Q: Which surface of the target, an FHA domain-containing protein from Agromyces, does this 63-residue minibinder cover?

The target sequence is: MVFGSGLVGRNPVAQPGEHFDHLVQIADRTLSVSKTHLEFGEHDGILWVADRFSGNGTIVRRPDDGALRCEPGRRYLVPRGSRVELASQFFEVG

The starting binder is: MKRGYLFINTKKGVIPVLFSSEEAASKNKDGSPGVLAFDTDEEVEKALKEAEKRLKEYLKSLQ

Here is the predicted structure of the unmutated complex.
Amino acid sequence: MVFGSGLVGRNPVAQPGEHFDHLVQIADRTLSVSKTHLEFGEHDGILWVADRFSGNGTIVRRPDDGALRCEPGRRYLVPRGSRVELASQFFEVG
Amino acid sequence: MKRGYLFINTKKGVIPVLFSSEEAASKNKDGSPGVLAFDTDEEVEKALKEAEKRLKEYLKSLQ
């Protein structure tokens, strides 16, 4: 059974010495999503995301907050109801 | 229209994540399918409940 760590991108690849349970490839014909765009994990049952120095950045929209452009490498909690935007694509945490 | 979900296991429950891309795919570390496509919210809810049951049973087996 795999647990909550992973990479999201157009063709995500872990760096040497890194281990992830999920490698999520998303289709993006505009090439606006970076190959390895963001990382996710969990802390006490709540997901977090961290931008992996993507070309177009990552935006986090929490239920009670406005949009926050992620500082690269910094972890941001994304509780249920959050939306994470990576250029022309996004995912929703439910 | 099909929607792609990743069900993420945590020690406190399963977190469903819905991708905007209709062609999202993932490779789990153990080789199992990651992102699953569903047609209806009812199918998603049933799948989520099954994932939560499997997680609860797994965590109980470690005690």

A: It covers a set of strands and the N-terminal tail. The binder's second strand pairs with the target's backbone from Phe90 to Gly94, and the following loop runs along target Asp21 to Ala27. Binder side chains rest on target Val24, Phe40, Leu47 and Phe91, while the binder's first strand and helix meet the tail at Met1 and Phe3. All structures and binding outcomes here are computed, not measured.

Q: What does N9P/P16A do to the starting binder?

A: Predicted affinity is lower. Binder Asn9, in the first strand, touches target Met1 and Phe3 and hydrogen bonds to the backbone of Val2 and Gly4. Proline, which cannot donate a hydrogen bond, keeps only Met1. In the second strand, binder Ala16 retains the backbone bond to target Gly94 but loses proline's packing. Either mutation could be responsible.

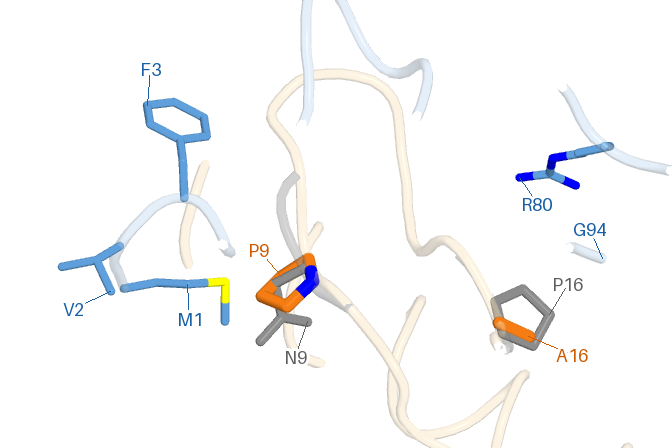
N9P/P16A is shown near target Met1, Val2, Phe3 and Gly94, with old side chains gray, new ones orange and target residues blue. Each close-up shows one of several predicted models, with close polar atoms joined by dashes; the text follows the consensus of the predictions, so the two can differ.

Q: How does I8Q/V14L fare?

A: Predicted affinity is far lower, and the variant has no reliable placement. Binder Ile8 originally lies against target Gly4, Phe40 and Leu47, a greasy patch that probably suits polar glutamine poorly. Binder Val14 bonds to target Arg80 through its backbone, though its replacement may matter too.

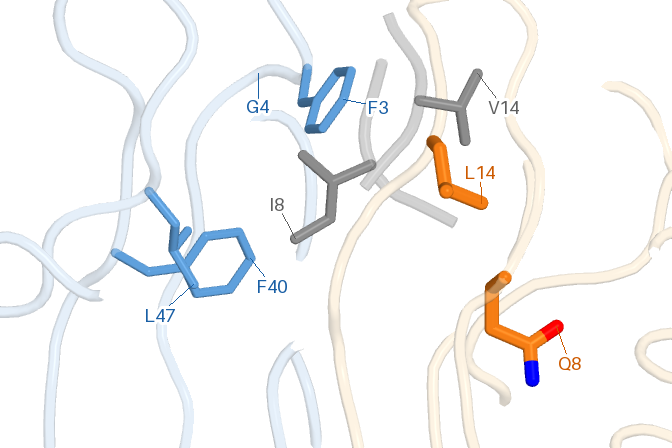
I8Q/V14L is shown with target Phe3, Gly4, Phe40 and Leu47.

Q: And V14N/S20A?

A: This gives much lower predicted affinity, with no dependable binding arrangement. Binder Ser20, just past the second strand, hydrogen bonds to target Gln89 and the Phe90 backbone. Losing its hydroxyl is a plausible cost, as is putting asparagine, a poor strand former, at binder position 14.

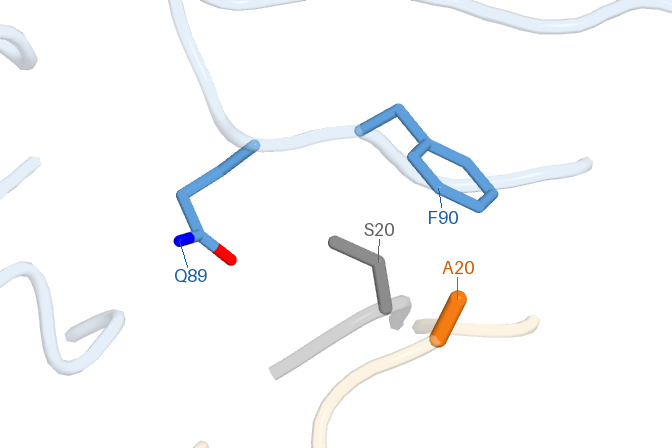
S20A appears beside target Gln89 and Phe90.

Q: What about N9A/L55I?

A: The variant has lower predicted affinity than the start. Binder Ala9 still touches target Met1 and Phe3 and makes a backbone bond to Val2, while Ile55 in the binder's helix adds contact with Met1. However, backbone bonds to target Gly4 and Asp21 disappear, which may outweigh the added packing.

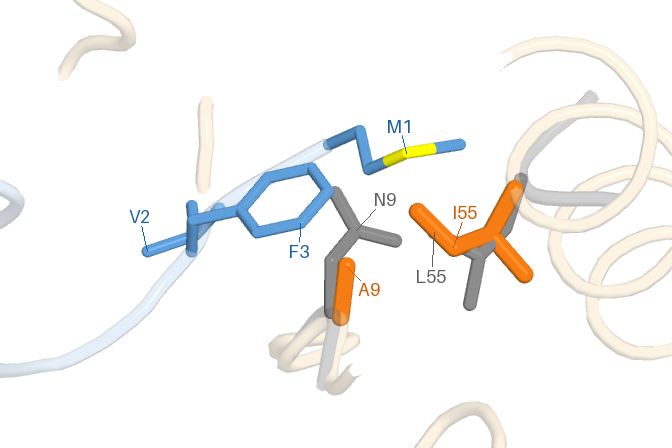
N9A/L55I is drawn with target Met1, Val2 and Phe3.

Q: What happens with I8T/R54M?

A: Predicted affinity is far lower, and the binder's position becomes uncertain. Arg54 in the binder's helix only grazes target Met1, so the likelier cause is the smaller, more polar threonine facing target Phe40 and Leu47. That agrees with the I8Q variant, although neither isolates position 8.

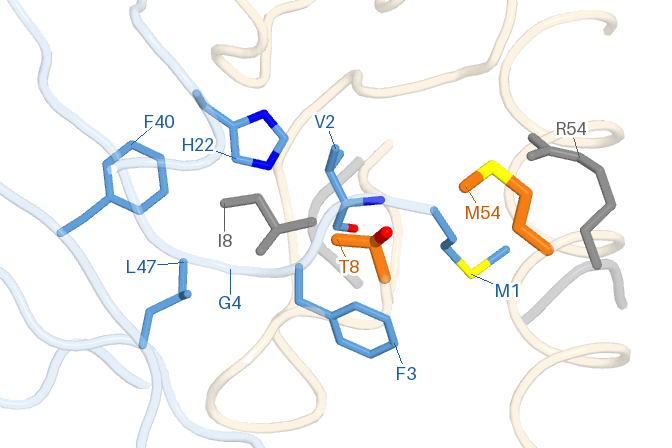
I8T/R54M is laid onto the earlier design's pose, near target Met1, Phe40 and Leu47.

Q: How does G4K/S21N compare?

A: Predicted affinity is far higher, making this the best design so far. In the binder's loop, Ser21 offers only a backbone bond to target Gln89. Asparagine's longer amide side chain suits this site: Asn21 hydrogen bonds to target Gln89 and the Ala27 backbone and rests against Ile26 and Gln89. This bridge plausibly explains the gain. Binder position 4 makes no lasting contact before or after, but replacing glycine could steady the first strand, so neither mutation gets sole credit.

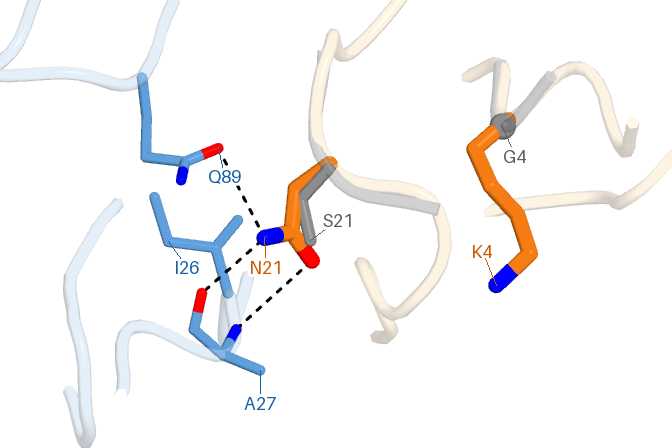
G4K/S21N is shown with target Ile26, Ala27 and Gln89.

Q: What does N9P/P16A do on top of G4K/S21N?

A: Here predicted affinity is higher, and both mutations are carried forward. Binder Pro9 now lies against target Met1, Val2 and Phe3, and Ala16 keeps its backbone bond to target Gly94. The bond from binder Asn9 to target Gly4 is already absent in this background, so proline may have less to lose than it does in the starting binder.

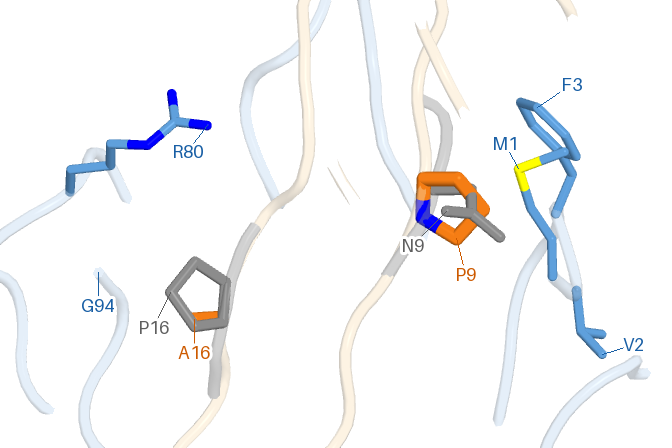
N9P/P16A is drawn with target Met1, Val2, Phe3, Arg80 and Gly94.

Q: What comes of adding T10H/Y58G?

A: Much lower predicted affinity. In the first strand, binder His10 keeps threonine's contacts with target Glu42 and Gly45. In the helix, removing the Tyr58 ring ends its packing against target Met1 and Phe3, and binder Pro9 loses the tail too. The ring may hold that tail in place.

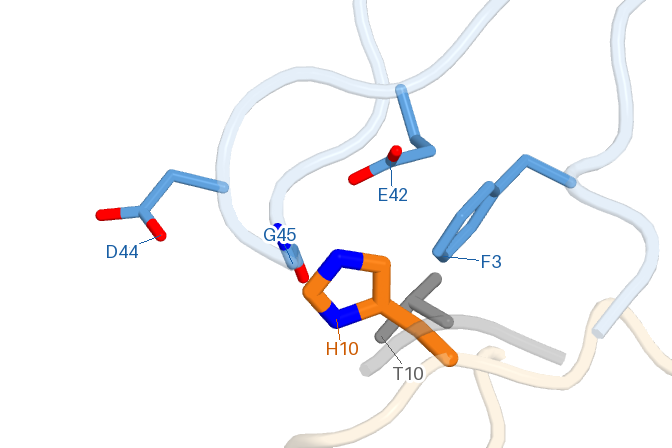
T10H appears with target Phe3, Glu42, Asp44 and Gly45.

Q: And L18K/V35A?

A: Predicted affinity is far lower than for the best design so far. Binder Lys18 preserves the second strand's backbone bond to target Glu92, but the small Ala35, in a binder loop, loses valine's contact with target Val24. That lost nonpolar cover may matter, and new hydrogen bonds to target Asp21, His22 and Leu23 do not compensate.

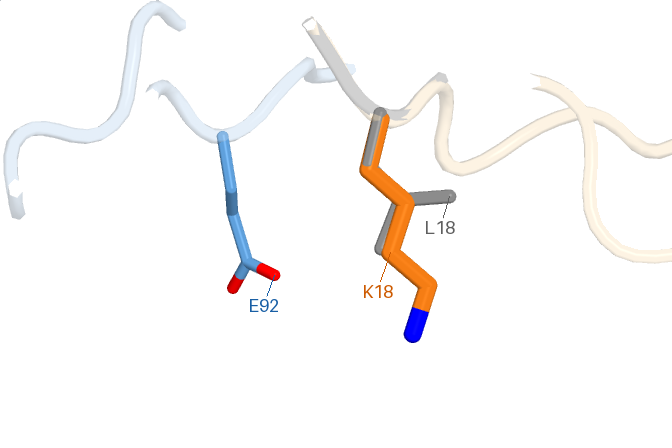
L18K is shown beside target Glu92.

Q: How does P9M/K29M turn out?

A: Its predicted affinity is much lower. Binder Met9 touches target Met1 and Phe3 but loses Val2, while binder loop position 29 only skims the target with either side chain. Proline's rigid ring may fit the tail better, but these modest contact changes do not explain so large a drop.

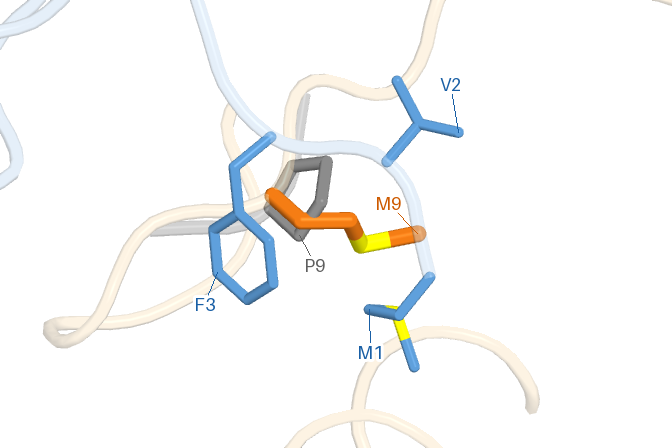
P9M is drawn with target Met1, Val2 and Phe3.

Q: What about L6N/Y58S?

A: The pair leaves predicted affinity far lower. Binder Leu6, in the first strand, sits against target His22 and Phe40, whereas asparagine merely brushes His22 and Val24. Binder Ser58 scarcely reaches target Met1, and Pro9 loses target Val2 and Phe3. Both mutations trade packing surface for polarity, so both may contribute.

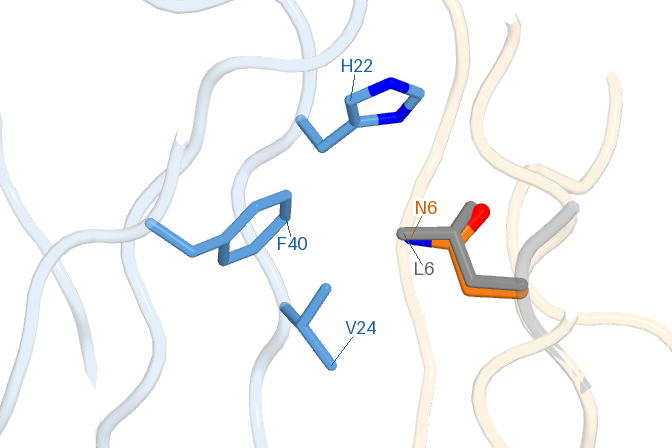
L6N appears with target His22, Val24 and Phe40.

Q: What is the result of V14T/F19I?

A: Predicted affinity is much lower. Binder Phe19, in the second strand, spans target Val24 and Phe91, and the shorter isoleucine makes only glancing contact. Binder Val35 also loses target Val24, and Thr14 lacks the backbone bond to target Arg80. The aromatic ring's reach probably matters, though its effect is not isolated.

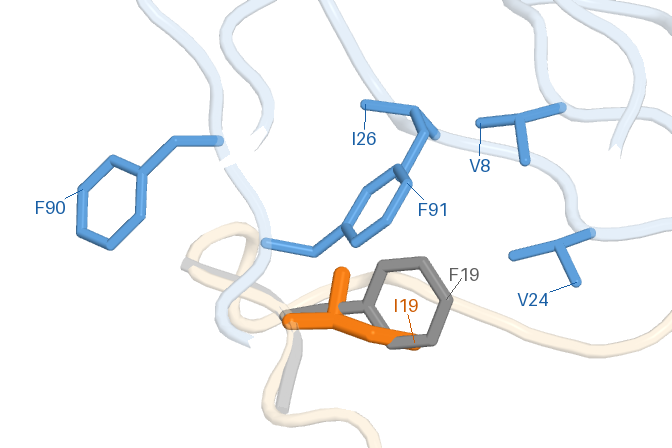
F19I is shown among target Val24, Ile26, Phe90 and Phe91.

Q: And V17E/L18E?

A: Predicted affinity is far lower, with no trustworthy model of the complex. Binder Val17 normally rests on target Phe91, so glutamate would bring charge into a nonpolar site. Binder Glu18 might also repel target Glu92, its partner across the paired strands.

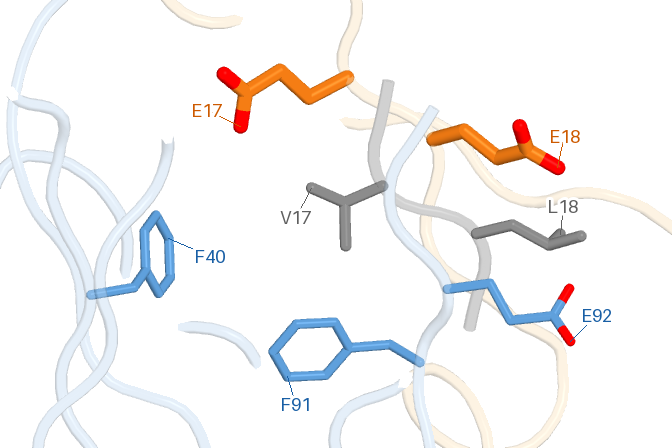
V17E/L18E is laid onto the earlier design's pose, beside target Phe40, Phe91 and Glu92.

Q: How does S20D/L59E do?

A: This variant has much lower predicted affinity. Binder Asp20 keeps the contacts with target Phe90 but loses serine's hydrogen bond to Gln89, and binder Asn21 stops packing against that glutamine. As with S20A, a small hydroxyl seems preferable. Binder position 59 has no lasting target contact either way, although glutamate could disturb the helix's own packing.

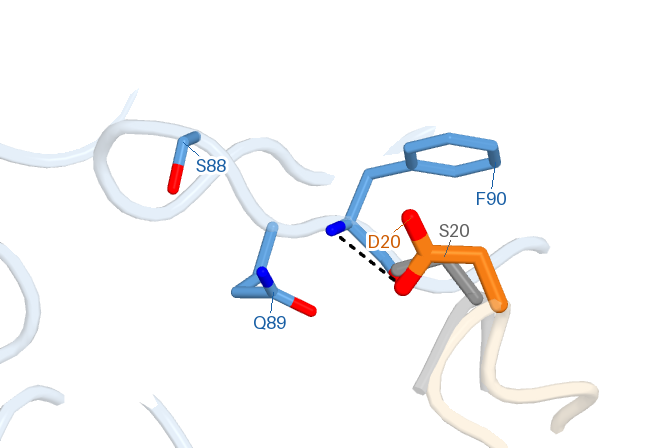
S20D is drawn with target Ser88, Gln89 and Phe90.

Q: What does V17L/V35Y give?

A: Far lower predicted affinity. Binder Leu17 extends beyond target Phe91 to Phe40, Leu47 and Val93, but Tyr35 loses target Val24, and binder Pro9 loses target Met1 and Val2. The larger side chains may shift the binder, gaining contact in one place at the expense of others.

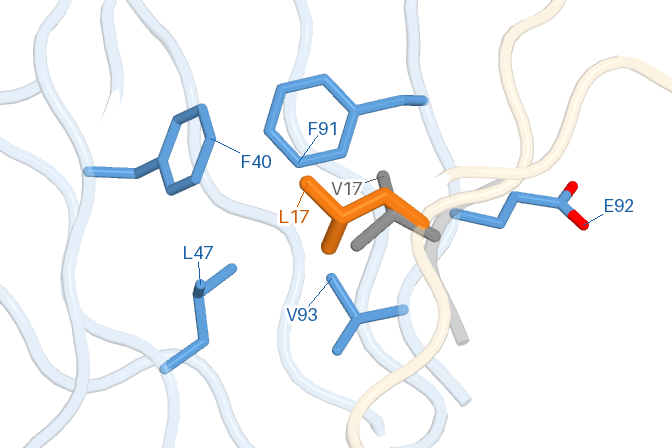
V17L appears among target Phe40, Leu47, Phe91 and Val93.

Q: What about L18N/A24H?

A: Predicted affinity comes out much lower. Binder Asn18 keeps the backbone bond to target Glu92. In the binder's loop, His24 presses on target Ile26, which alanine only grazes, while Asn21 loses that contact. Histidine may displace Asn21, or losing leucine may weaken the strand.

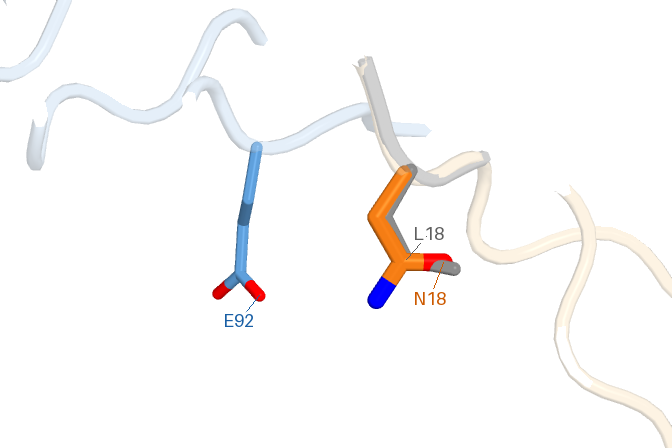
L18N is shown next to target Glu92.

Q: How does A25S/Y58N fare?

A: Again, predicted affinity is far lower. Binder loop residue Ser25 retains alanine's backbone bond to target Gln25. Binder Asn58 loses the tail, and Pro9 parts from target Met1 and Val2. Every variant replacing Tyr58 loosens Pro9's contacts, which supports a role for the ring, although each carries another mutation.

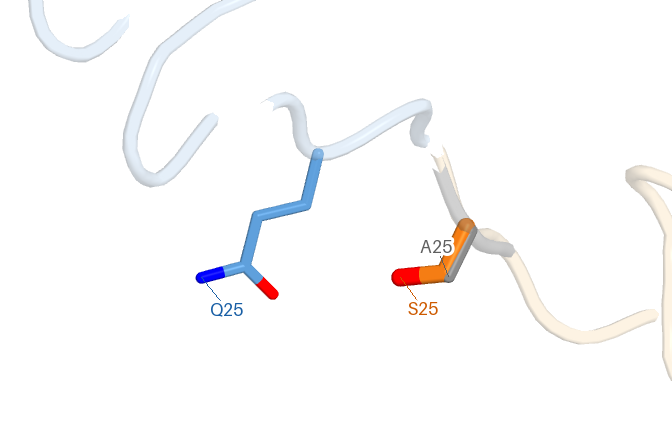
A25S is drawn beside target Gln25.

Q: And G13Q/S26W?

A: Predicted affinity is much lower. In the binder's second strand, Gln13 adds a hydrogen bond to the target's Gly45 backbone where glycine has no stable contact. Binder loop residue Trp26 covers target His22 and Leu23 as well as serine's partner Val24, while binder Asn28 loses target Val2. The contacts mostly grow and do not explain the result.

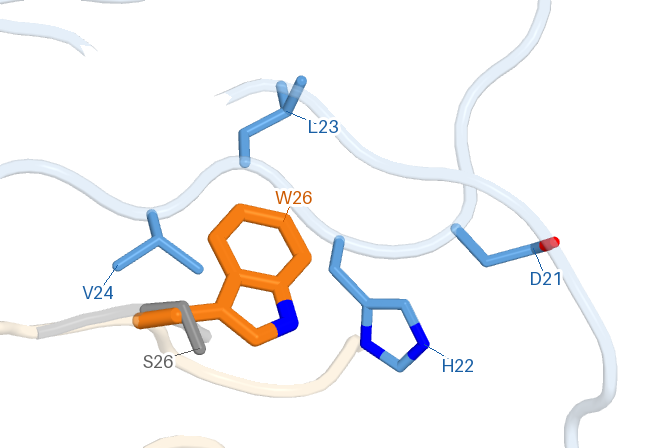
S26W appears with target Asp21, His22, Leu23 and Val24.

Q: Which design is best overall?

A: The one carrying G4K/N9P/P16A/S21N, with a confidently modelled interface and far higher predicted affinity than the start. Its sequence is: MKRKYLFIPTKKGVIAVLFSNEEAASKNKDGSPGVLAFDTDEEVEKALKEAEKRLKEYLKSLQ

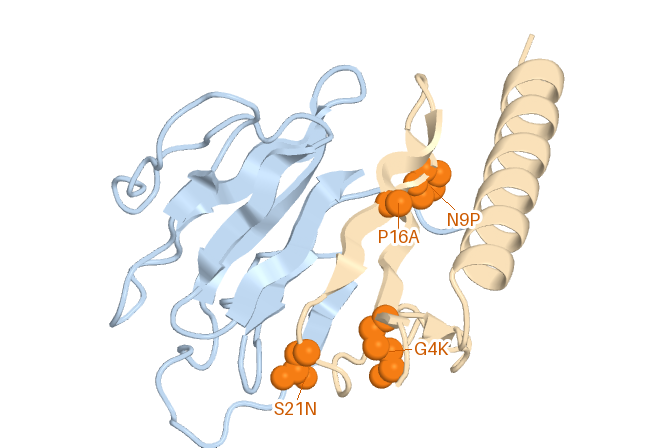
The whole final complex has the target pale blue, the binder pale orange and the side chains that differ from the start as orange spheres.

Q: What does this target want from a binder?

A: The predictions favor a strand that pairs with target Phe90, Glu92 and Gly94 through the backbone of binder positions 20, 18 and 16. Beside it, they favor nonpolar side chains: binder Leu6 and Ile8 on target Phe40, Ile15 on target Ile46 and Leu47, Val17 and Phe19 on target Phe91, and Phe19 and Val35 on target Val24. Compact polar residues suit the loop, with binder Ser20 and Asn21 bonding to target Gln89 and nearby backbone. The target's tail is best covered by binder Leu55 and aromatic Tyr58, joined by Pro9, which is favored together with Ala16 once G4K/S21N is present.

The predictions disfavor polar or charged residues at the nonpolar sites, loss of the aromatic rings or the Ser20 hydroxyl, and extra bulk that adds contact locally while loosening it elsewhere. Because the mutations come in pairs, each single-position preference remains an inference.